The target is a DUF6228 family protein from an unclassified Lentzea, possibly a single domain of it.

Target sequence: MEVTITCKDYSNSRVRFFDCVYEEDLSSVAATIELRSSRVVVLIECTDVQPELPDFLESLTAAGGSHSVSALPELVVSAEVSDDGAIRLEWVFRETDGHCGPSSASVDIWLDSLDDVRIAAAQIRALLPA

Starting nanobody (VHH), numbered sequentially along the chain: EVQLLESGGGLVQAGDSLRLSCAASGRTSSIDSMGWFRQAPGKEREFVAAIFLRSGRTYYADSVKGRFTISRDNAKNTVYLQMNSLKPEDTAIYYCAAQIYPNVLIIDPDGKIYYWGQGTQVTVSS

The predicted pose of the binder on its target:
């Protein structure tokens, strides 16, 4: 089971949840999260995809907002709503332990409307255990 | 602090197989993922394959899926790239890379992967 959120008019930019594993003993879903742009790919092992992420996306309004992923706080999703209704979802991974070298990466996902964001949220929620 | 030593490159014909090895030494306990990049003459360095050392999860570039397999031997701090059905377009210098980010692999051809090997040449003639 897999979810892909693809940037409008640019299919090489995406956020993808894949290699999903239900951990019956923990009642949780582990997944690999791909942040892909034309030049950069970030692969993040997330041990427990939490409902707060689709909750954030479902709750978005024209004011936008920002959400730090609960089990993976280095990953922050921000939304900016344009006057014409287009949505920019910026997915940022920031390494927090102060390493020298590459410590952050980001991917912008453009969507046509808040309805598209809610569709993406529903897809992510469908990965979660009942 | 971490050194990477590649081996196994060489000259082969189209359709042949090769197995590359990359041994890590030094302060290896912090390494969480390892992988392979390649650079053909006149081209940008591109991602080939990576493996998360603890979970064993793997990721491949589309151009090599089904032909290449990355694997690990954690007791030897070594990863392998089994390259089957080689094509002339696979000709490149293959670089081993290691990252210390827990649970994360950043694939950025212009970025600074934390540790790089020296590279090993793979040449595939038609």
């Amino acid at each position: 089971m897999e979810v892909t959120i693809t940037c409008k008019d640019y299919s090489n930019s995406r956020v993808r949840f894949f290699d999903c594993v239900y951990e019956e003993d923990l009642s949780s879903v582990a997944a690999t999260i791909e942040l892909r742009s034309s030049r950069v790919v970030v692969l993040i092992e997330c041990t427990d995809v939490q409902p707060e992420l689709p909750d954030f996306l479902e709750s978005l309004t024209a004011a936008g907002g920002s959400h730090s992923v609960s089990a993976l706080p280095e990953l922050v999703v921000s939304a900016e709503v344009s006057d014409d209704g287009a949505i920019r979802l910026e997915w940022v991974f920031r390494e927090t332990d102060g390493h020298c070298g590459p410590s952050s990466a980001s991917v912008d996902i453009w969507l046509d409307s808040l309805d598209d964001v809610r569709i993406a949220a529903a897809q992510i929620r469908a990965l979660l255990p009942a | 602090e971490v050194q990477l030593l590649e081996s196994g490159g060489g000259l082969v014909q189209a359709g042949d197989s090769l197995r590359l090895s990359c041994a890590a030494s030094g302060r290896t306990s912090s390494i969480d993922s390892m992988g392979w990049f390649r650079q053909a003459p006149g081209k940008e360095r591109e991602f080939v394959a990576a493996i998360f050392l603890r979970s064993g999860r793997t990721y491949y570039a589309d151009s090599v899926k089904g032909r290449f397999t990355i694997s690990r031997d954690n007791a030897k701090n070594t990863v392998y790239l089994q390259m089957n059905s080689l094509k002339p377009e696979d000709t490149a210098i293959y670089y081993c890379a290691a990252q210390i980010y827990p649970n994360v692999l950043i694939i950025d051809p212009d970025g600074k992967i934390y540790y790089w090997g020296q590279g090993t040449q793979v040449t595939v003639s038609s």

All structures and effects on binding described here are computed, not measured.

Trial 1 introduces R57H+P109Y+K112D, after which the binder is predicted to lose affinity relative to the parent, the starting nanobody. In the parent, R57 of CDR2 forms a salt bridge with target E45 and a hydrogen bond to the backbone of target D19. In CDR3, P109 rests against target R39, and K112 grazes target G101. The variant cannot be placed reliably, so its contacts are unknown. Histidine is shorter than arginine and mostly neutral, and may serve this acidic patch poorly, but the three mutations cannot be separated.

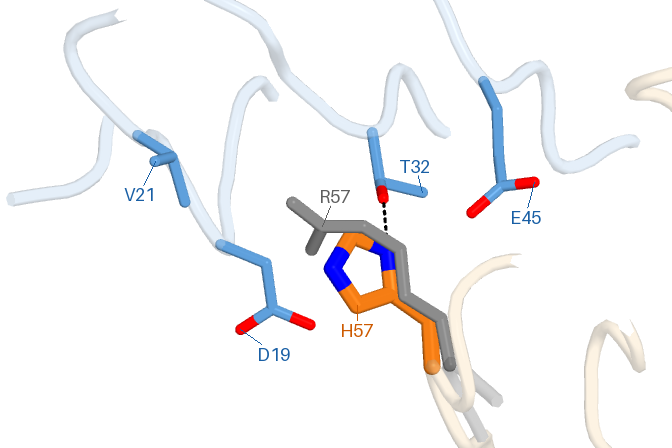
R57H beside target D19, T32 and E45, with the old side chain in gray, the new one in orange and target residues in blue. The close-ups each come from a single predicted structure, whose polar contacts are dashed; a bond that most other predictions lack is treated as absent in the text.

With Y101V+L105F+Y114K, all in CDR3, the binder in trial 2 is predicted to hold the target about as tightly as the parent does. V101 still lies against target E95, as the tyrosine did. F105 loses the leucine's side-chain packing with target L43 but keeps the backbone hydrogen bond to it. K114 gives up the tyrosine's contact with target C100. Unless the effects cancel, these lost contacts appear dispensable, and the backbone bond at position 105 may matter more than the side-chain fit. The parent is retained.

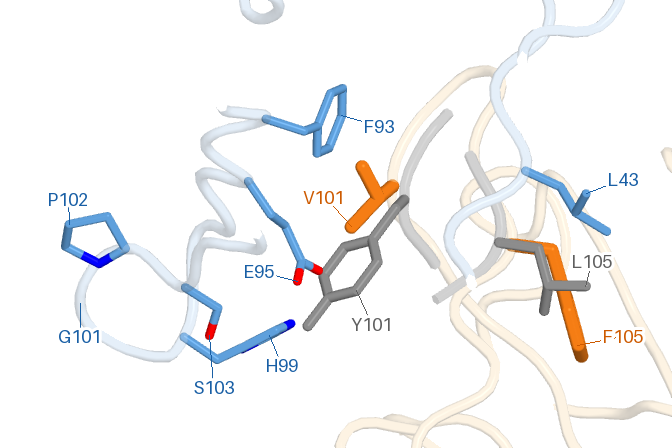
Y101V+L105F with target L43, F93, E95 and H99.

If R57N+I107L+K112V is engineered into the binder, as in trial 3, the target is expected to find it a far looser partner. No dependable complex emerges. Asparagine lacks the charge and reach with which R57 meets target E45. Parent I107 lies against target V41 and pairs with its backbone, extending a target strand. Leucine is equally hydrophobic but lacks the β-branching that favors strand geometry. Either change could be costly, and a share for K112V cannot be excluded.

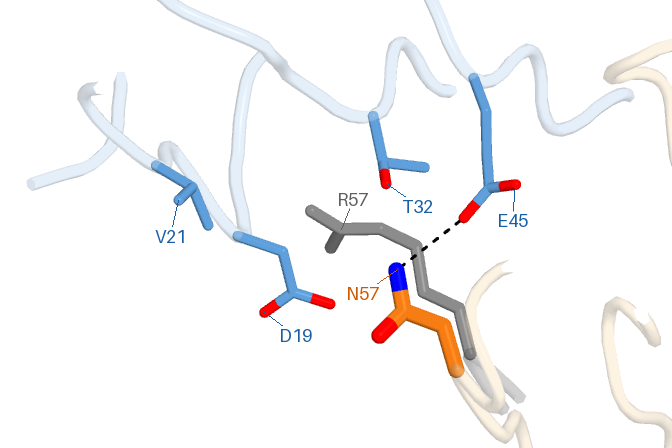
R57N with target D19, V21, T32 and E45.

In trial 4, the binder bearing Y101D+K112F is predicted to engage the target far less tightly than the parent does. Its position on the target is unresolved. Y101 normally contacts target E95, and the valine of trial 2 kept that contact, so an aromatic ring does not seem essential. Aspartate would instead bring a negative charge up to the glutamate, making repulsion a plausible cause. K112F also puts a bulky hydrophobe at the edge of the interface, with unknown effect.

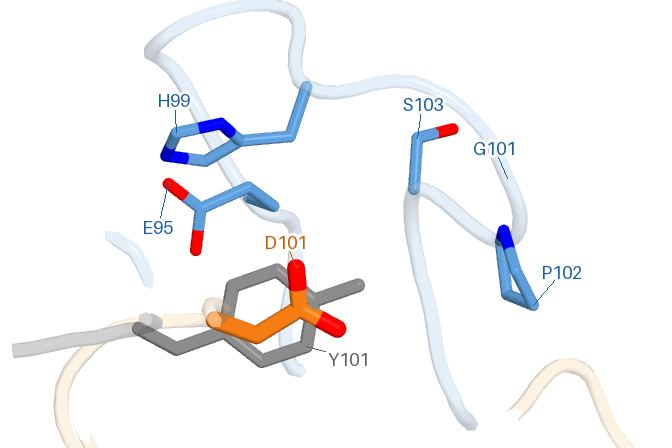
Y101D with target E95, H99, G101 and P102.

After F52R+L105I+Y114G, trial 5 gives a large predicted loss in affinity, with no trustworthy binding geometry. Parent F52 in CDR2 covers target L43 and E45. Arginine might pair with the glutamate, but it would replace a flat hydrophobic surface over the leucine with a charged group. L105I is a conservative change at a position that has already accepted phenylalanine, while Y114G removes the contact with target C100 and may loosen CDR3. F52R is a reasonable suspect, though it is not isolated.

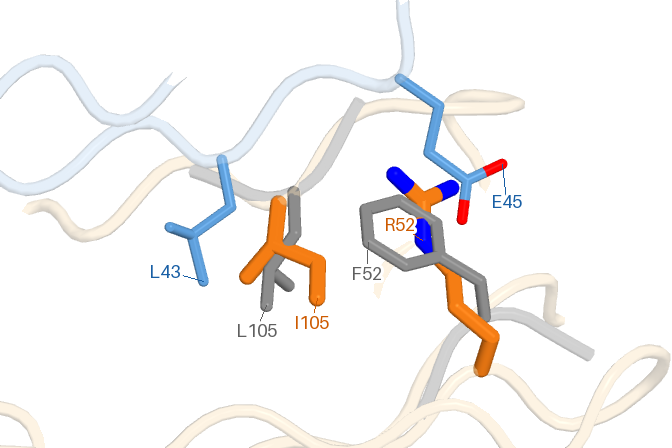
L105I+F52R with target L43 and E45.

With F52H+I107T+Y114K, in trial 6, the modelled binder holds the target much less tightly. The new contacts cannot be assigned. Y114K was part of the neutral trial 2, which points toward the other two mutations. Histidine keeps a ring at position 52 and threonine keeps β-branching at 107, but both are more polar than the residues they replace. The result suggests that target L43, V41 or both prefer nonpolar cover.

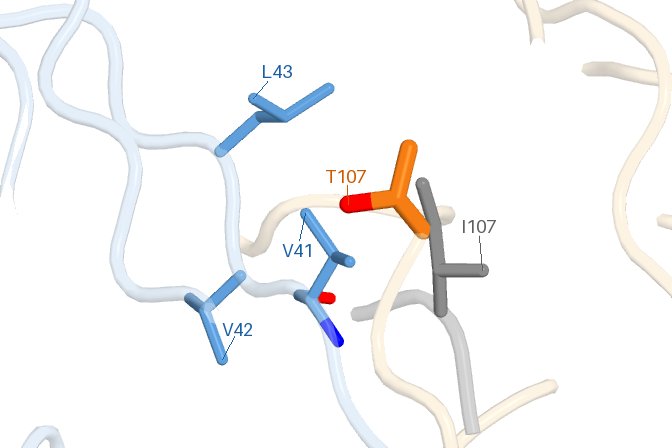
I107T, laid onto the parent's pose, with target V41, V42 and L43.

Trial 7 engineers in S55Y+V104Y, and the target is predicted to find this binder a much looser partner. Parent S55 in CDR2 makes a hydrogen bond to target E45, and V104 in CDR3 nestles against target I44 and F93. Both side chains are small. Tyrosine would carry the hydroxyl at 55 much farther out and could crowd the hydrophobic site at 104. Because the variant has no well-defined placement, these steric explanations remain inferences.

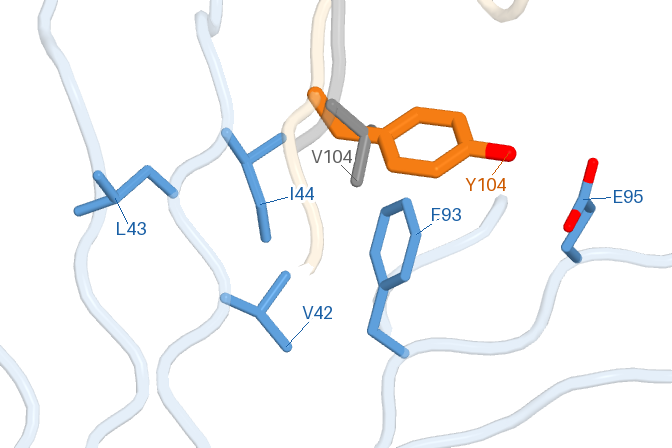
V104Y with target V42, I44, F93 and E95.

The binder bearing S55K+P109W, in trial 8, engages the target far less tightly in the prediction and settles into no clear orientation. Lysine at 55 could in principle complement target E45, but it replaces a short hydrogen-bonding group and sits close to the already positive binder R57. Tryptophan at 109 adds bulk beside target R39 and removes the backbone constraint of proline. Each position has now been enlarged in two unfavorable trials, always alongside other changes.

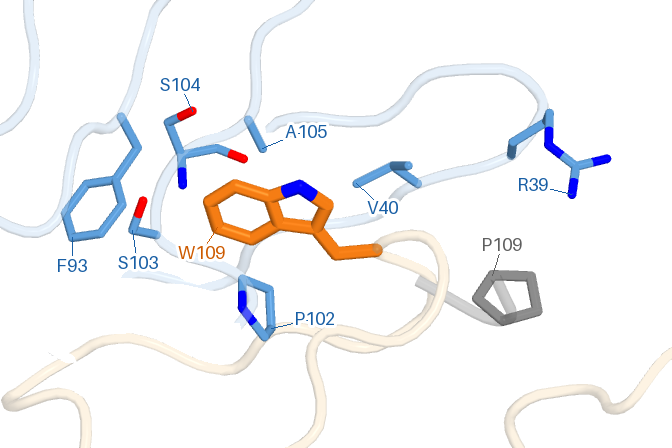
P109W, laid onto the parent's pose, with target R39, V40 and F93.

After N103F+I107R in trial 9, the binder is expected to show a steep drop in affinity. The complex is too uncertain to yield contacts. In the parent, N103 and I107 form the two ends of the backbone pairing between CDR3 and the target, bonding to E45 and V41 respectively. Phenylalanine may be too bulky at one end. At the other, arginine would put a charge against hydrophobic V41, not far from target R39.

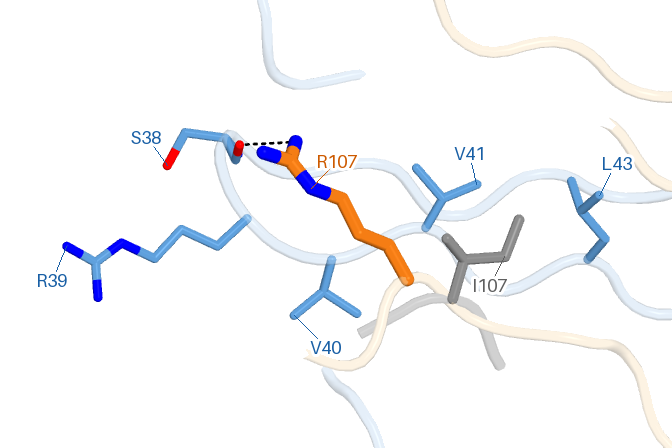
N103F+I107R is represented here by I107R, with target R39, V40, V41 and L43.

With I106V+I113D, both in CDR3, the binder in trial 10 is predicted to bind more tightly. V106 keeps the isoleucine's contact with target V42 and adds one with target P102. D113 sits firmly against P102, which I113 only brushed. Valine preserves the hydrophobic, β-branched character suited to a strand while dropping one carbon, and the pair may let CDR3 settle closer to the target loop. Neither can be credited alone. Both are carried forward into the new parent.

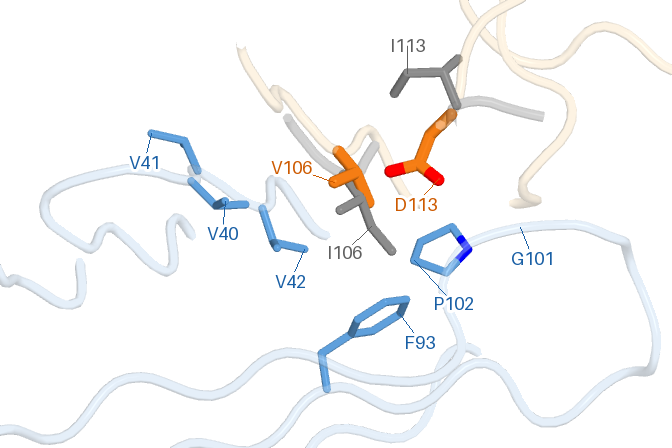
I106V+I113D with target V42, F93, G101 and P102.

If Y59K+N103Y+P109Q is introduced, as in trial 11, the target is expected to find the binder a far weaker partner. No credible arrangement is obtained. Parent Y59 in CDR2 has a double role, lying against target F18 and L43 while hydrogen bonding to target E34 and R36. Lysine could pair with E34, but it lacks the ring and would approach the positive R36. The trial also puts another aromatic residue at 103 and again removes the proline beside target R39, so any of the three may contribute.

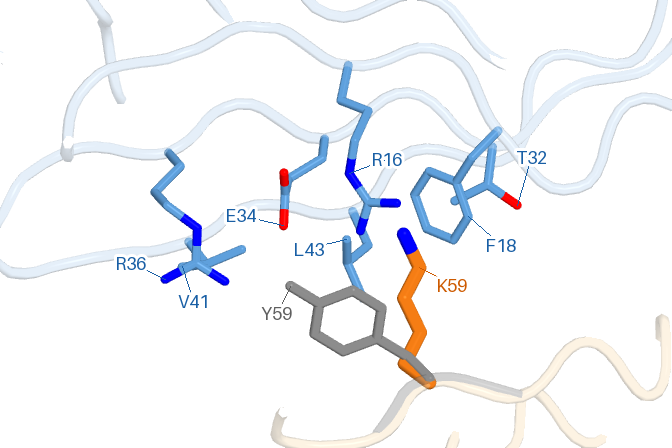
Y59K, laid onto the parent's pose, with target F18, E34, R36 and L43.

In trial 12, the binder bearing N103K+L105Y+I107G is computed to engage the target much less tightly, and its binding mode is undetermined. These mutations alter the residues whose backbones pair with target E45, L43 and V41. Glycine at 107 removes the side chain covering V41 and makes the strand more flexible, and lysine is another long residue at 103. Tyrosine at 105 differs from the tolerated phenylalanine by only a hydroxyl, so it is perhaps the least likely cause.

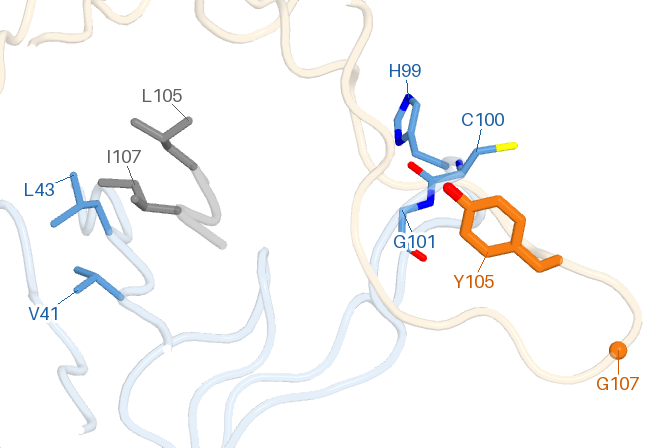
L105Y+I107G, laid onto the parent's pose, with target V41, L43, H99 and C100.

After R57K+I100T+N103G in trial 13, the binder shows a predicted gain in affinity over the parent. K57 stays positive but only skims target D19, T32 and E45, without the arginine's salt bridge or hydrogen bonds. In CDR3, T100 trades the isoleucine's packing with target C100 for light contact with target D97 and G98. G103 keeps the backbone bond to target E45, while binder Y101 loses contact with target G101 and P102. These mostly diminished contacts do not explain the gain, although glycine may ease the loop's entry into the strand pairing. All three mutations are carried forward.

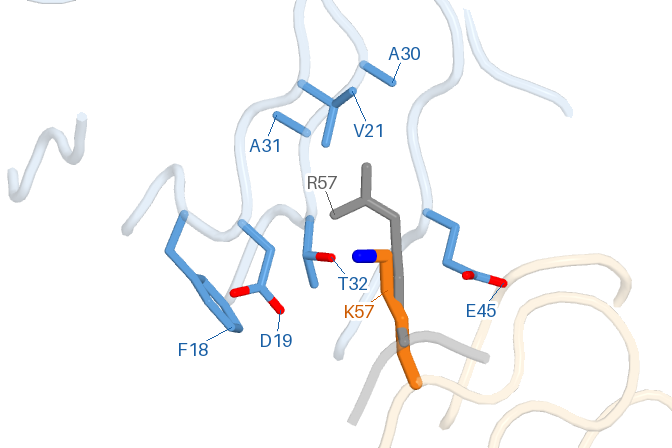
R57K with target D19, T32 and E45.

With D32N+K112D+Y114F, in trial 14, the binder is predicted to grip the target more tightly than the parent does. Parent D32 in CDR1 lies near the like-charged target E45, and neutral asparagine plausibly relieves that repulsion, though it forms no lasting contact. D112 and F114 lose the faint contacts their predecessors made with target C100 and H99, respectively. Elsewhere, binder D108 regains contact with target V40. The individual contributions are unresolved, but the presence of K112D suggests that the loss in trial 1 owed more to R57H or P109Y. This variant becomes the parent.

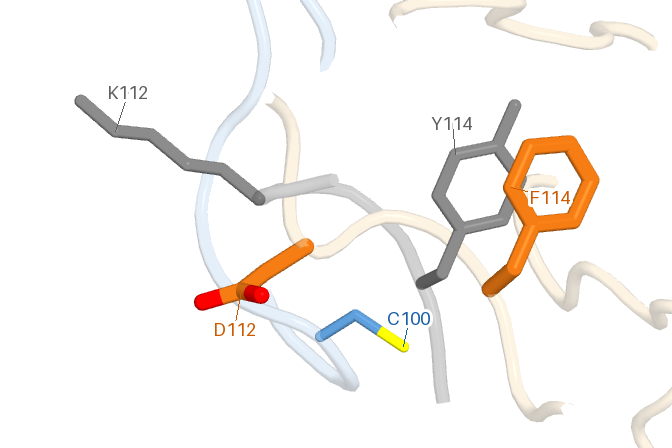
K112D+Y114F with target C100.

If K57R+G103N+L105I is built in, as in trial 15, the target is expected to find the binder an essentially unchanged partner. In this parent, K57 contacts target D19 and hydrogen bonds to its backbone. R57 keeps that bond and restores both the salt bridge to target E45 and a hydrogen bond to target T32. N103 and I105 preserve the backbone pairing, and I105 still lies against target L43. Meanwhile binder Y101 and V106 lose contact with target C100 and V42, and binder K65 approaches the like-charged target R16, so gains and losses may offset. The tolerance of L105I also shifts suspicion in trial 5 toward F52R or Y114G. The parent is retained.

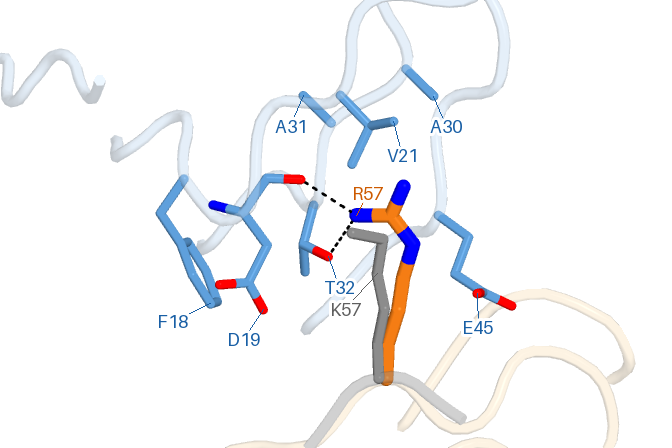
K57R with target D19, T32 and E45.

The best design overall comes from trial 14 and carries D32N+R57K+I100T+N103G+I106V+K112D+I113D+Y114F. It is predicted to bind far more tightly than the starting nanobody, with a confidently modelled interface.

Final sequence: EVQLLESGGGLVQAGDSLRLSCAASGRTSSINSMGWFRQAPGKEREFVAAIFLRSGKTYYADSVKGRFTISRDNAKNTVYLQMNSLKPEDTAIYYCAAQTYPGVLVIDPDGDDFYWGQGTQVTVSS

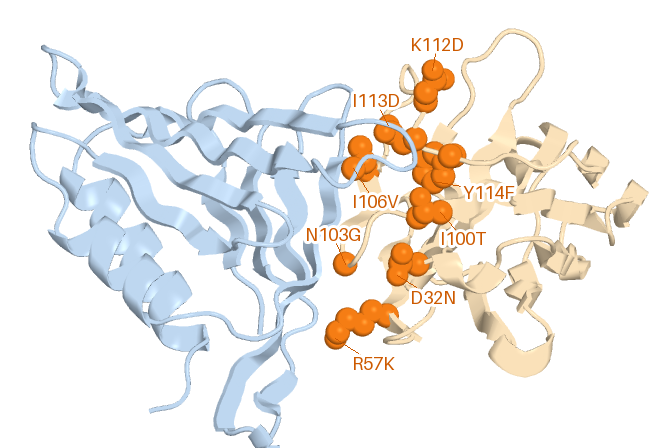
The final complex, with the target in pale blue, the binder in pale orange and side chains that differ from the start as orange spheres.

The predictions favor a binder whose CDR3 extends the target's strand, with binder positions 103, 105 and 107 pairing to the backbones of target E45, L43 and V41. They favor glycine or asparagine at 103, valine at 104 against target I44 and F93, and a β-branched hydrophobe at 106 against target V42. Position 105 accepts leucine, isoleucine or phenylalanine, whereas every variant that replaces I107 fares far worse. Binder P109 rests against target R39, which forms salt bridges with binder D110 and framework E44. In CDR2, the favored arrangement has F52 and Y59 covering target L43, the Y59 hydroxyl bonded to target E34 and R36, a small S55 bonded to target E45, and lysine or arginine at 57 near target D19.

The predictions argue against large side chains at binder positions 55, 103, 104 and 109, polar replacements at 52 and 107, loss of the tyrosine at 59, and acidic residues facing target E45 or E95. Positions 112 to 114 appear more forgiving. Because every trial combines mutations, these preferences are inferred from patterns across variants and not from single substitutions.